# A minibinder for a Bradyrhizobium Fic family protein

The binder covers a surface of helices and neighbouring loops on its target, a Fic family protein from Bradyrhizobium. All structures and outcomes described here are computed, not measured.

Target sequence: MSKQGSPFCFPEHIGAQATKLFEELKSNRFFEGLPVTEFAAKSAHFLSELNAIHAFREGNGRSQLSFFAMLAEHAGHPLDLERLNPDAMIASFDGDETDLALIIADLVTA

Starting binder, 92 residues: QFIIESPDGTIVLTPERDGGVNPNVIRITRIDDDGDEEVDDFVFPFIESEDEFRFLFAAIPFIVEAPRESGSTDSIIRLLRRAVRRLRHLFQ

This is the structural model for those sequences.
């Protein structure tokens, strides 16, 4: 079974850094099956690194949050989107990584 | 476009933002074993910049390629439909 017909095409100004980060995510099996605390810590690190790539360009907070919500659900740790405040969550990507991990762990519904 | 092949069929993800008249749209085409096509357009109105849309489209294949799901076209489509609906509601 083939999973891919085209190469990924990130915006060119972040392409190499984003590609490396997503390949690391893939090598970590998309954080599948991790206990909540470990999932939260690894996710916070990933989001913090991804946000740093975007720091020189406007507005990837909504796309970043959208991807993370899908990743979390796929990893077995769906977020409580009814309690999640998008603006506050997006702002937390710029904050301390340890605080971000705590926020994520609180939002996981499992 | 991005192509996902499964034992029960094929899913094609087509971005409509580049050169299209429907900005922020990902077209999902499911082609089953009999060759029948089912087309859905998923609109992301909360993604207004081209860079954000290109990022999201390039990132989605990582999720659908993850090994946790069985890889059937039905399960992939259900995951994507649910995610888009919840995200549209989240951003209002």
């Amino acid at each position: 079974m083939s999973k891919q017909g085209s190469p990924f095409c990130f915006p060119e100004h972040i392409g190499a850094q984003a590609t490396k980060l997503f390949e690391e995510l893939k090598s970590n099996r998309f954080f599948e099956g991790l206990p909540v605390t470990e999932f939260a810590a690894k996710s916070a690190h990933f989001l913090s690194e991804l946000n740093a790539i975007h720091a020189f360009r406007e507005g990837n907070g909504r796309s970043q949050l959208s991807f993370f919500a899908m990743l979390a659900e796929h990893a077995g740790h769906p977020l409580d989107l009814e309690r999640l405040n998008p603006d506050a969550m997006i702002a937390s990507f710029d904050g301390d990584e340890t605080d971000l991990a705590l926020i994520i762990a609180d939002l996981v519904t499992a | 476009q991005f192509i996902i092949e499964s034992p029960d069929g094929t899913i094609v993800l087509t971005p409509e933002r580049d050169g299209g008249v429907n900005p922020n749209v990902i077209r999902i085409t499911r082609i089953d074993d009999d060759g029948d096509e089912e087309v859905d357009d998923f609109v992301f109105p909360f993604i207004e910049s081209e860079d954000e849309f290109r990022f999201l489209f390039a990132a989605i294949p990582f999720i659908v390629e993850a090994p946790r799901e069985s890889g059937s076209t039905d399960s992939i489509i259900r995951l994507l439909r649910r995610a888009v609906r919840r995200l549209r509601h989240l951003f209002q």

Each trial makes substitutions in the binder and is compared with the reference, the best design up to that point.

## 1. Arg54→Phe

The Arg54→Phe variant is predicted to bind the target worse and is dropped. Either side chain at this helix 1 position rests on target Pro11, so the local contact does not explain the decline. Elsewhere, binder Ile47 loses target Arg62 and Ser63, and binder Phe55 loses target Phe10.

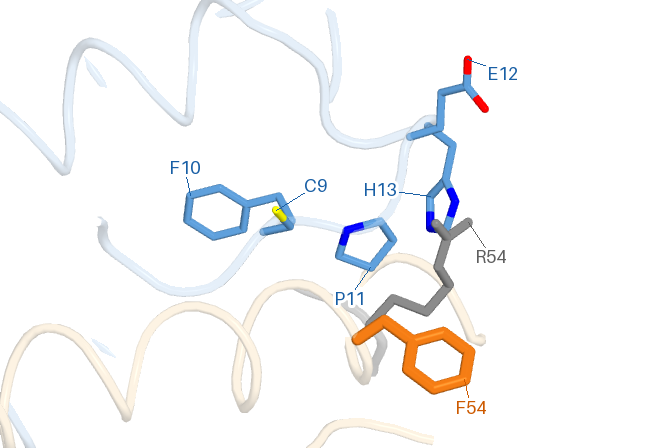
Arg54→Phe near target Phe10 and Pro11, with the old side chain gray, the new one orange and target residues blue. These views use one predicted model apiece and draw its polar contacts as dashes; some don't hold up in repeat predictions, and the text doesn't count them.

## 2. Arg82→Ile

The computed outcome of Arg82→Ile is a more stable complex, and it becomes the reference. This helix 2 position gives up a salt bridge to target Glu73, and isoleucine finds no steady partner. Any benefit is probably indirect: new hydrogen bonds link binder Phe46 to target Arg62 and binder Glu52 to target Gly61.

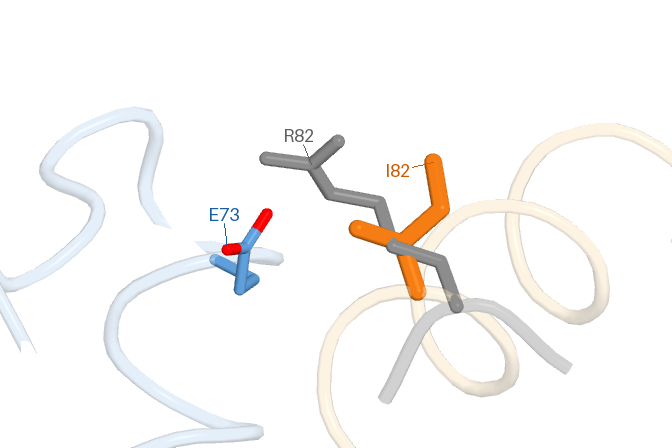
Arg82→Ile beside target Glu73.

## 3. Phe55→Leu

Predicted engagement of the target falls sharply with Phe55→Leu, which is discarded. In helix 1, the binder's phenylalanine lies against target Phe10, Phe22, Leu50 and Ser63. Leucine meets only target Phe56, and the pose shifts. The smaller side chain apparently cannot fill this mostly hydrophobic site as the ring does.

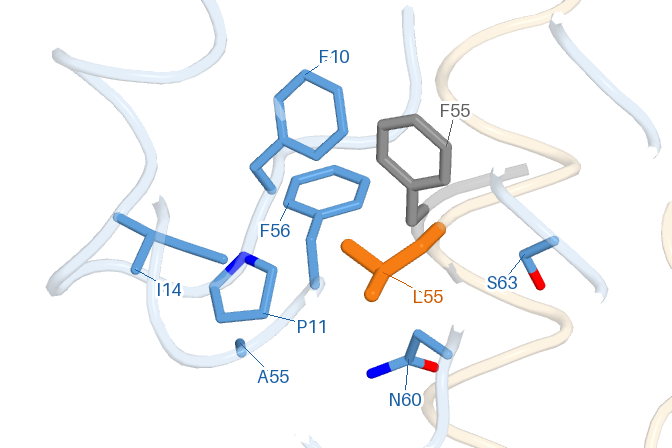
Phe55→Leu among target Phe10, Phe56 and Ser63.

## 4. Gln1→Met

In a word, the prediction for Gln1→Met is neutral, so the reference stands. The binder's first residue only grazes the target, at Gln4 before and Pro7 after, which probably leaves its chemistry little to influence.

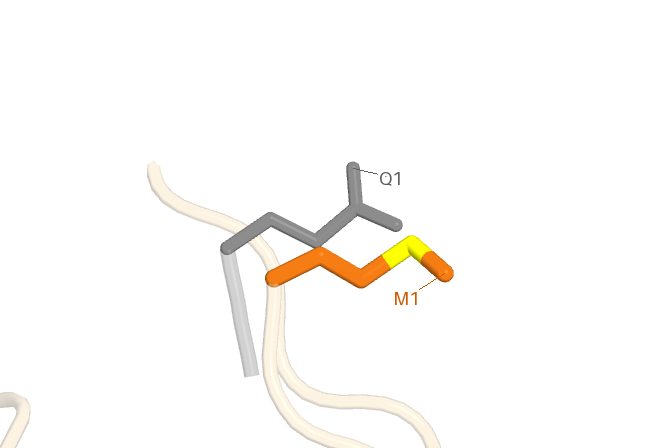
Gln1→Met, with no target residue close enough to draw.

## 5. Phe46→Asn + Glu65→Asp + Phe91→Met

The Phe46→Asn + Glu65→Asp + Phe91→Met variant is expected to bind far worse and is set aside. No reliable pose emerges. In the reference, binder Phe46 in a loop and Phe91 in helix 2 both lean on target Arg62, while binder Glu65 has no steady contact. Removing both rings from the arginine is a plausible cause, though no substitution is isolated.

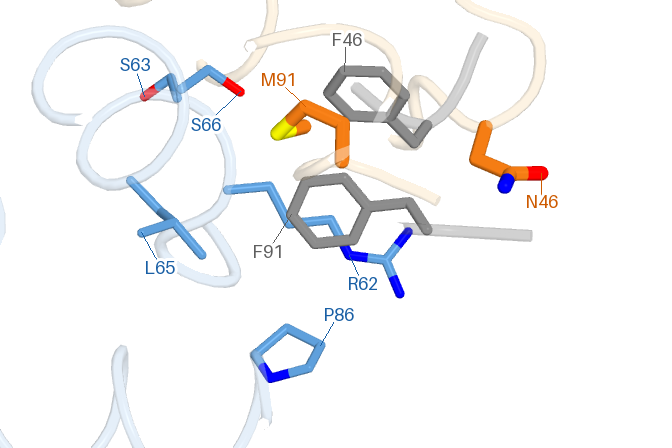
Phe91→Met and Phe46→Asn near target Arg62 and Pro86, with the variant laid onto the earlier design's pose.

## 6. Ile3→Asn + Arg54→Tyr + Phe55→Trp

Modelling Ile3→Asn + Arg54→Tyr + Phe55→Trp gives a greatly destabilized complex, which is not kept. The variant has no dependable placement. In the reference, binder Ile3 in strand 1 makes a backbone hydrogen bond to target Ser2, and binder Arg54 touches target Pro11. Tryptophan may be too bulky for the site around binder Phe55, but the other changes could contribute.

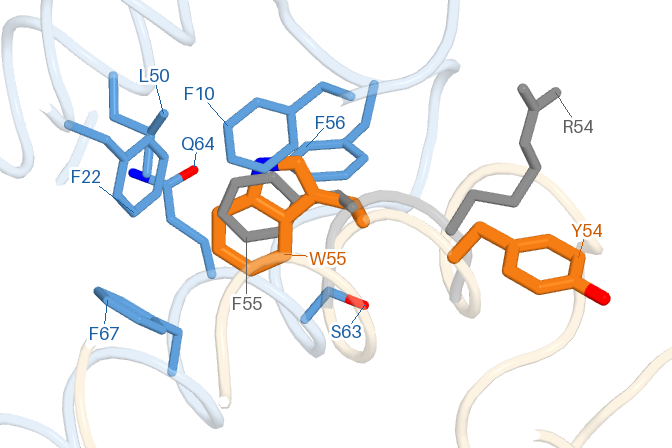
Phe55→Trp and Arg54→Tyr near target Phe10, Phe22 and Leu50.

## 7. Ala59→Met

Computed engagement by the Ala59→Met variant stays about level, and the reference is retained. Methionine in helix 1 keeps alanine's contacts with target Phe22 and Phe67 and also reaches Phe10 and Ser63. Its flexible, nonpolar chain suits these aromatic neighbours, but binder Phe55 loses target Phe22, possibly cancelling the gain.

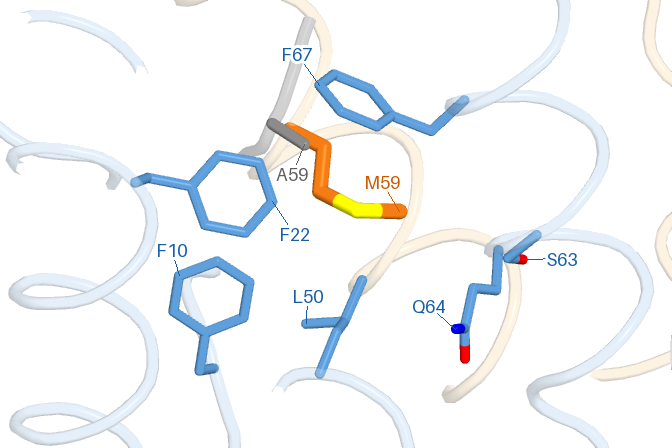
Ala59→Met among target Phe10, Phe22, Ser63 and Phe67.

## 8. Phe91→Asp

The forecast for Phe91→Asp is much worse, and it is rejected. The binder's ring had rested on target Arg62 and Pro86; with aspartate, no credible pose is found. Although an acid could pair with arginine, this spot seems to need a broad nonpolar surface.

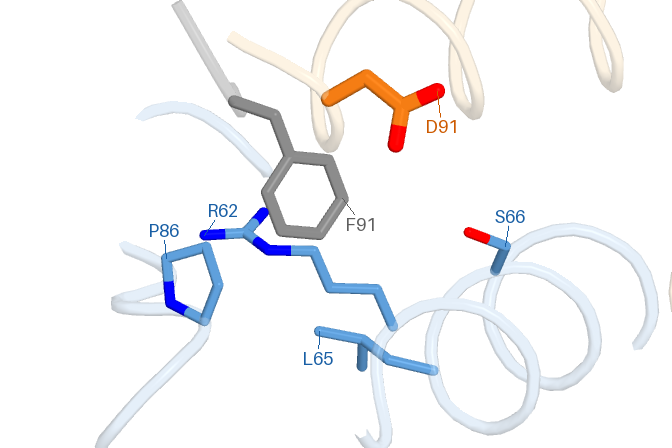
Phe91→Asp beside target Arg62, Leu65 and Pro86.

## 9. Phe55→Tyr + Leu79→Glu + Leu90→Met

The Phe55→Tyr + Leu79→Glu + Leu90→Met variant is predicted to bind far worse and goes no further. Binder Tyr55 exchanges the phenylalanine's partners for target Ile14, and binder Glu52 loses hydrogen bonds to target Gly61 and Ser63. In helix 2, position 79 remains marginal, while Met90 keeps target Leu84 and trades Pro86 for Leu65 and Leu81. A hydroxyl ill suited to the hydrophobic site at position 55 could be responsible, but it is not tested alone.

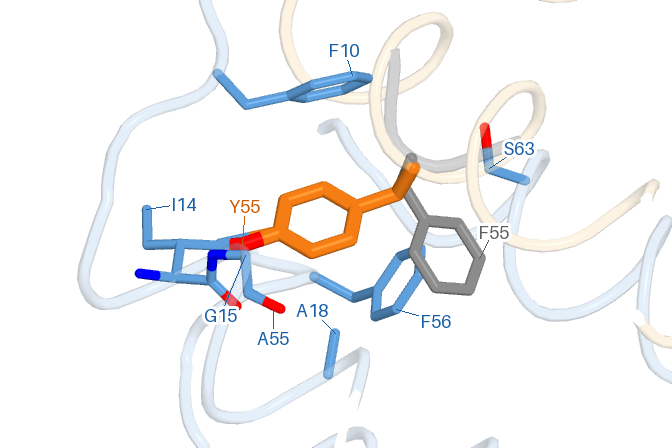
Phe55→Tyr near target Phe10, Ile14 and Ser63.

## 10. Glu52→Lys

Glu52→Lys severely destabilizes the modelled complex and is abandoned. The binder's glutamate, in helix 1, hydrogen bonds to the target backbone from Asn60 through Ser63. A carboxylate is well suited to a run of backbone NH groups. Lysine cannot accept such bonds, which probably explains why no trustworthy pose remains.

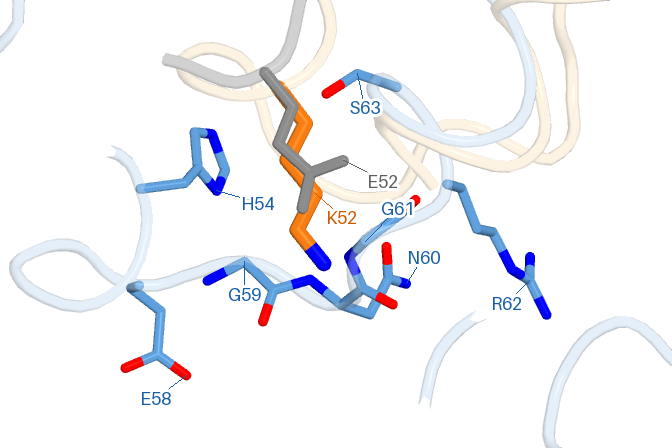
Glu52→Lys beside target Gly59 through Ser63, with the variant laid onto the earlier design's pose.

## 11. Arg54→Glu + Phe62→Tyr + Ala83→Val

Predicted engagement strengthens with Arg54→Glu + Phe62→Tyr + Ala83→Val, and all are carried forward. Binder Tyr62 in helix 1 stays against target Phe10, Phe22 and Phe30, swaps Pro7 for Phe8, and hydrogen bonds to Glu23. Binder Val83 in helix 2 adds target Ala69 to Met70 and Glu73, while binder Glu54 only brushes target Pro11. The hydroxyl and the fuller packing may both help, but the credit cannot be divided.

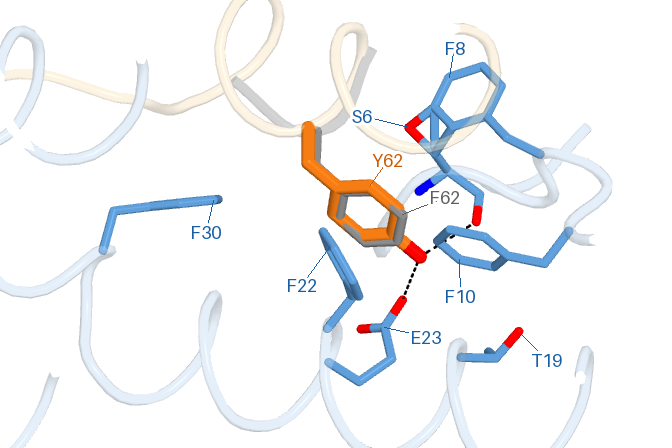
Phe62→Tyr among target Phe8, Phe10, Phe22, Glu23 and Phe30.

## 12. Gln1→Met + Ile3→Val + Ala59→Met

In a word, Gln1→Met + Ile3→Val + Ala59→Met is better by prediction, and it becomes the reference. Binder Met59 again spans target Phe10, Phe22, Ser63 and Phe67. Binder Met1 has no steady partner, and Val3 grazes target Lys3 where isoleucine had touched target Met1. Each methionine was neutral alone on an earlier reference, so the gain may depend on the combination, the valine or the intervening changes.

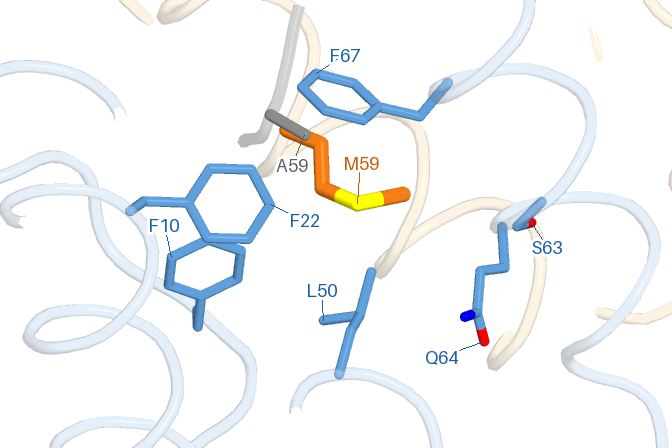
Ala59→Met with target Phe10, Phe22, Ser63 and Phe67.

## 13. Phe46→Tyr + Pro67→Gly + Ile82→Leu

The Phe46→Tyr + Pro67→Gly + Ile82→Leu variant is computed to bind about as well and is not adopted. Binder Tyr46 keeps the backbone bond to target Arg62, lies against that residue and hydrogen bonds to target Ser66. Binder Gly67 loses proline's contact with target Phe30, and position 82 stays peripheral. The gains and losses may offset each other.

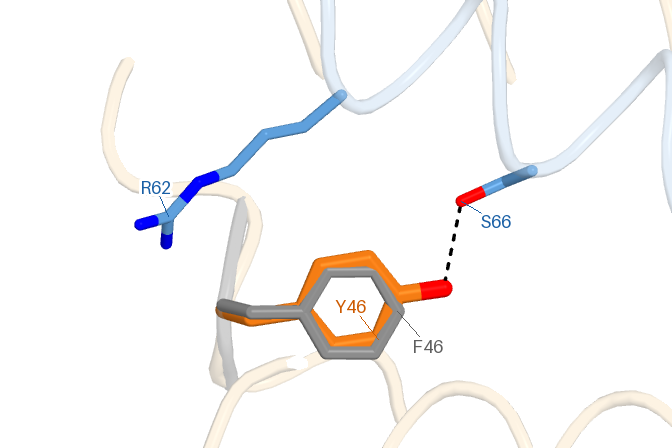
Phe46→Tyr beside target Arg62 and Ser66.

## 14. Ile4→Tyr + Ala58→Val + Ser70→Glu

The modelled outcome of Ile4→Tyr + Ala58→Val + Ser70→Glu is an essentially unchanged complex, so the reference holds. Binder Val58 in helix 1 adds target Phe8 to the existing Phe10 contact, without evident benefit. Binder Tyr4 merely skims target Gln4, and loop position 70 has no steady partner either way.

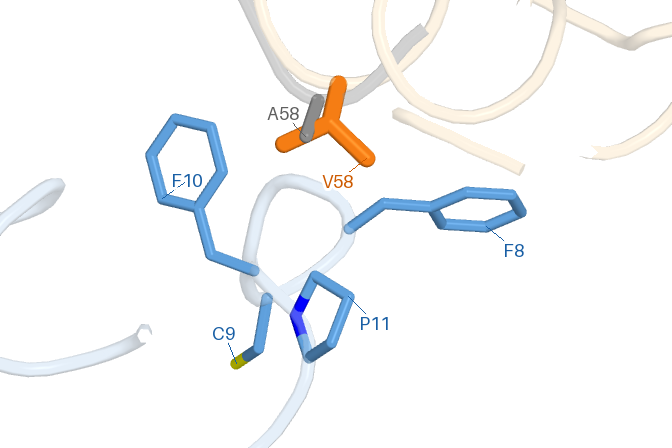
Ala58→Val beside target Phe8 and Phe10.

## 15. Ile60→Lys

Expected engagement wanes drastically with Ile60→Lys, which is left behind. The binder's isoleucine in helix 1 rests on target Met70, and lysine yields no convincing pose. Placing a charge in this nonpolar contact is likely costly, and it might also disturb the binder's own packing.

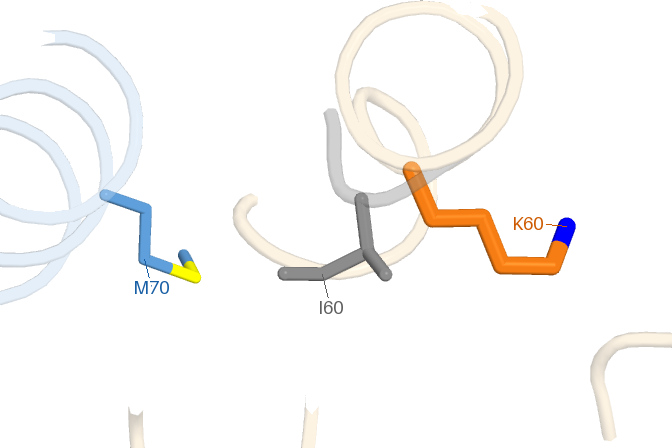
Ile60→Lys beside target Met70.

## 16. Phe2→Thr + Val3→Arg + Ile4→Val

The prediction for Phe2→Thr + Val3→Arg + Ile4→Val comes down to neutral, and the reference stays. Binder Phe2's contact with target Phe8 disappears, and none of the new residues touches the target steadily. This part of strand 1 appears to contribute little.

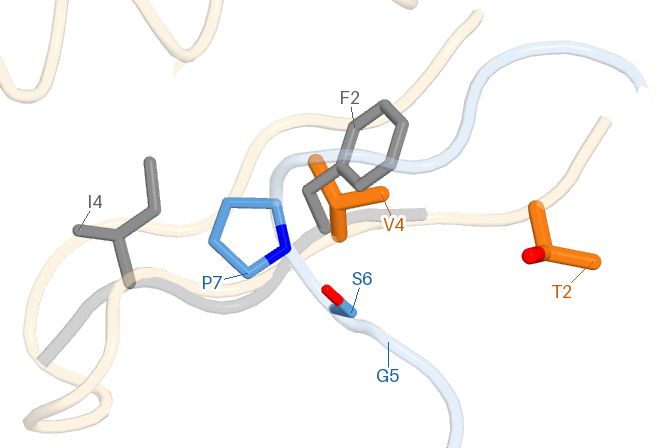
Phe2→Thr and Ile4→Val near target Gly5, Ser6 and Pro7, with the old binder laid onto the new pose.

## 17. Phe46→Tyr + Phe53→Met + Tyr62→Leu

The Phe46→Tyr + Phe53→Met + Tyr62→Leu variant is predicted to bind far worse and is discarded. Binder Leu62 keeps target Phe22 but loses Phe8, Phe10, Lys26 and Phe30. Binder Tyr46 makes the same contacts as in neutral trial 13, and position 53 loses only a glancing touch with target Ser63. Removing the ring at 62 is therefore the likeliest cause, though it is not isolated.

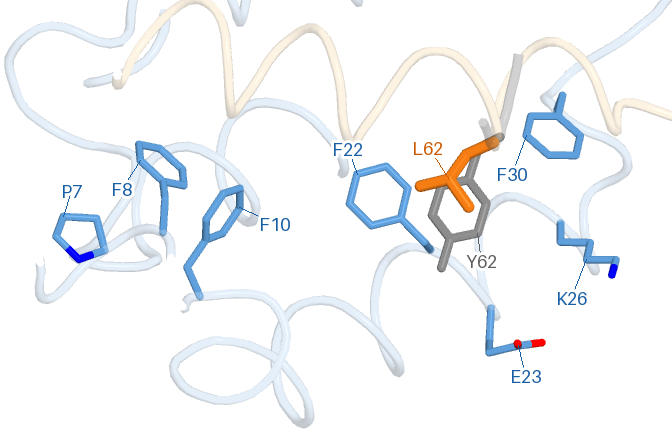
Tyr62→Leu among target Phe8, Phe10, Phe22, Lys26 and Phe30.

## 18. Ile4→Met

Ile4→Met leaves the computed stability of the complex about the same and is not taken up. Neither side chain makes steady contact with the target, consistent with the tolerance seen earlier at this strand position.

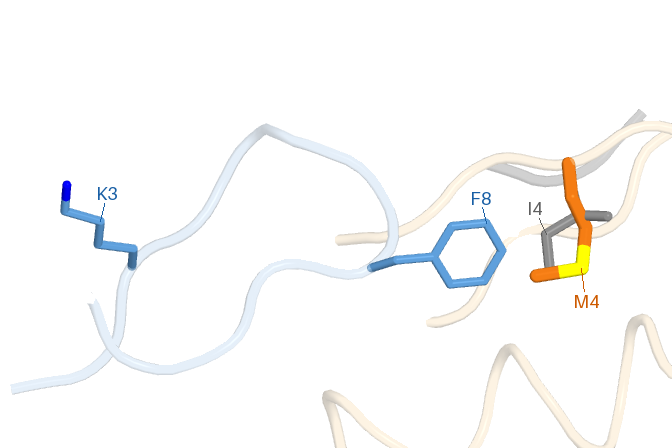
Ile4→Met near target Lys3 and Phe8.

## 19. Glu65→Leu + Pro67→Asn + Val83→Phe

Modelled engagement drops steeply with Glu65→Leu + Pro67→Asn + Val83→Phe, and the set is rejected. The pose shifts, with binder Phe83 keeping target Met70 but leaving Ala69 and Glu73 for Ser66 and Phe67. Binder Leu65 settles on target Lys26 and Phe30, while binder Asn67 loses Phe30. The large ring may force helix 2 out of place, although the other substitutions could share the blame.

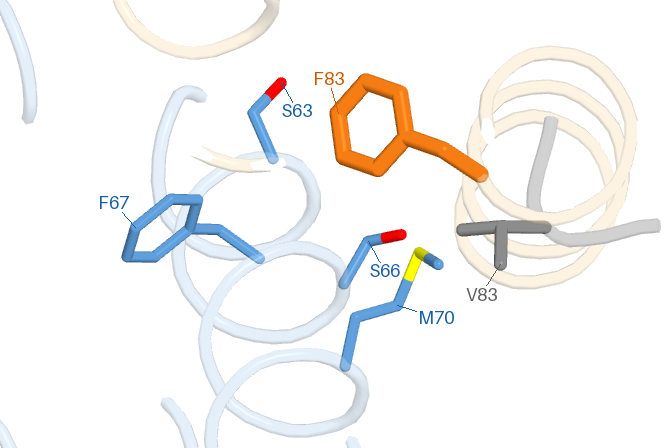
Val83→Phe near target Ser66, Phe67 and Met70, with the old binder laid onto the new pose.

## The final design

The best design is the one from trial 12, which is predicted to bind far better than the start and has a confidently modelled interface. It carries Gln1→Met + Ile3→Val + Arg54→Glu + Ala59→Met + Phe62→Tyr + Arg82→Ile + Ala83→Val.

Final sequence: MFVIESPDGTIVLTPERDGGVNPNVIRITRIDDDGDEEVDDFVFPFIESEDEFEFLFAMIPYIVEAPRESGSTDSIIRLLRIVVRRLRHLFQ

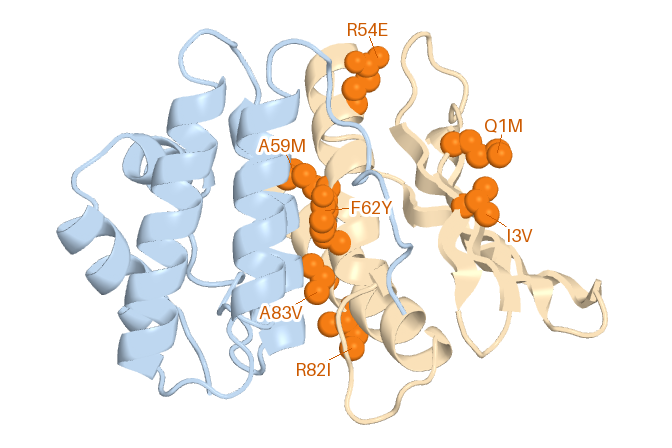
The final complex, with the target pale blue, the binder pale orange and side chains that differ from the start as orange spheres.

## What this target wants from a binder

The predictions favor a largely nonpolar helix 1 with a polar anchor. That anchor is binder Glu52, whose carboxylate meets the target backbone around Arg62 and Ser63. Binder position 55 favors phenylalanine near target Phe10 and Leu50, and position 62 an aromatic ring among target Phe8, Phe10, Phe22 and Phe30. Alanine or methionine fits at binder 59, while binder Ile60 supplies a hydrophobic partner for target Met70.

In helix 2, the models favor a small nonpolar residue such as valine at 83 and phenylalanine at 91, against target Arg62 and Pro86. Isoleucine is preferred to arginine at binder 82, despite the lost salt bridge. The binder's first few residues tolerate considerable variety.

The clearest binder changes to avoid, on these predictions, are lysine at 52 or 60, aspartate at 91, leucine at 55 and, less severely, phenylalanine at 54. Tyrosine or tryptophan at 55, leucine at 62 and phenylalanine at 83 are also suspect, though each appears only alongside other substitutions.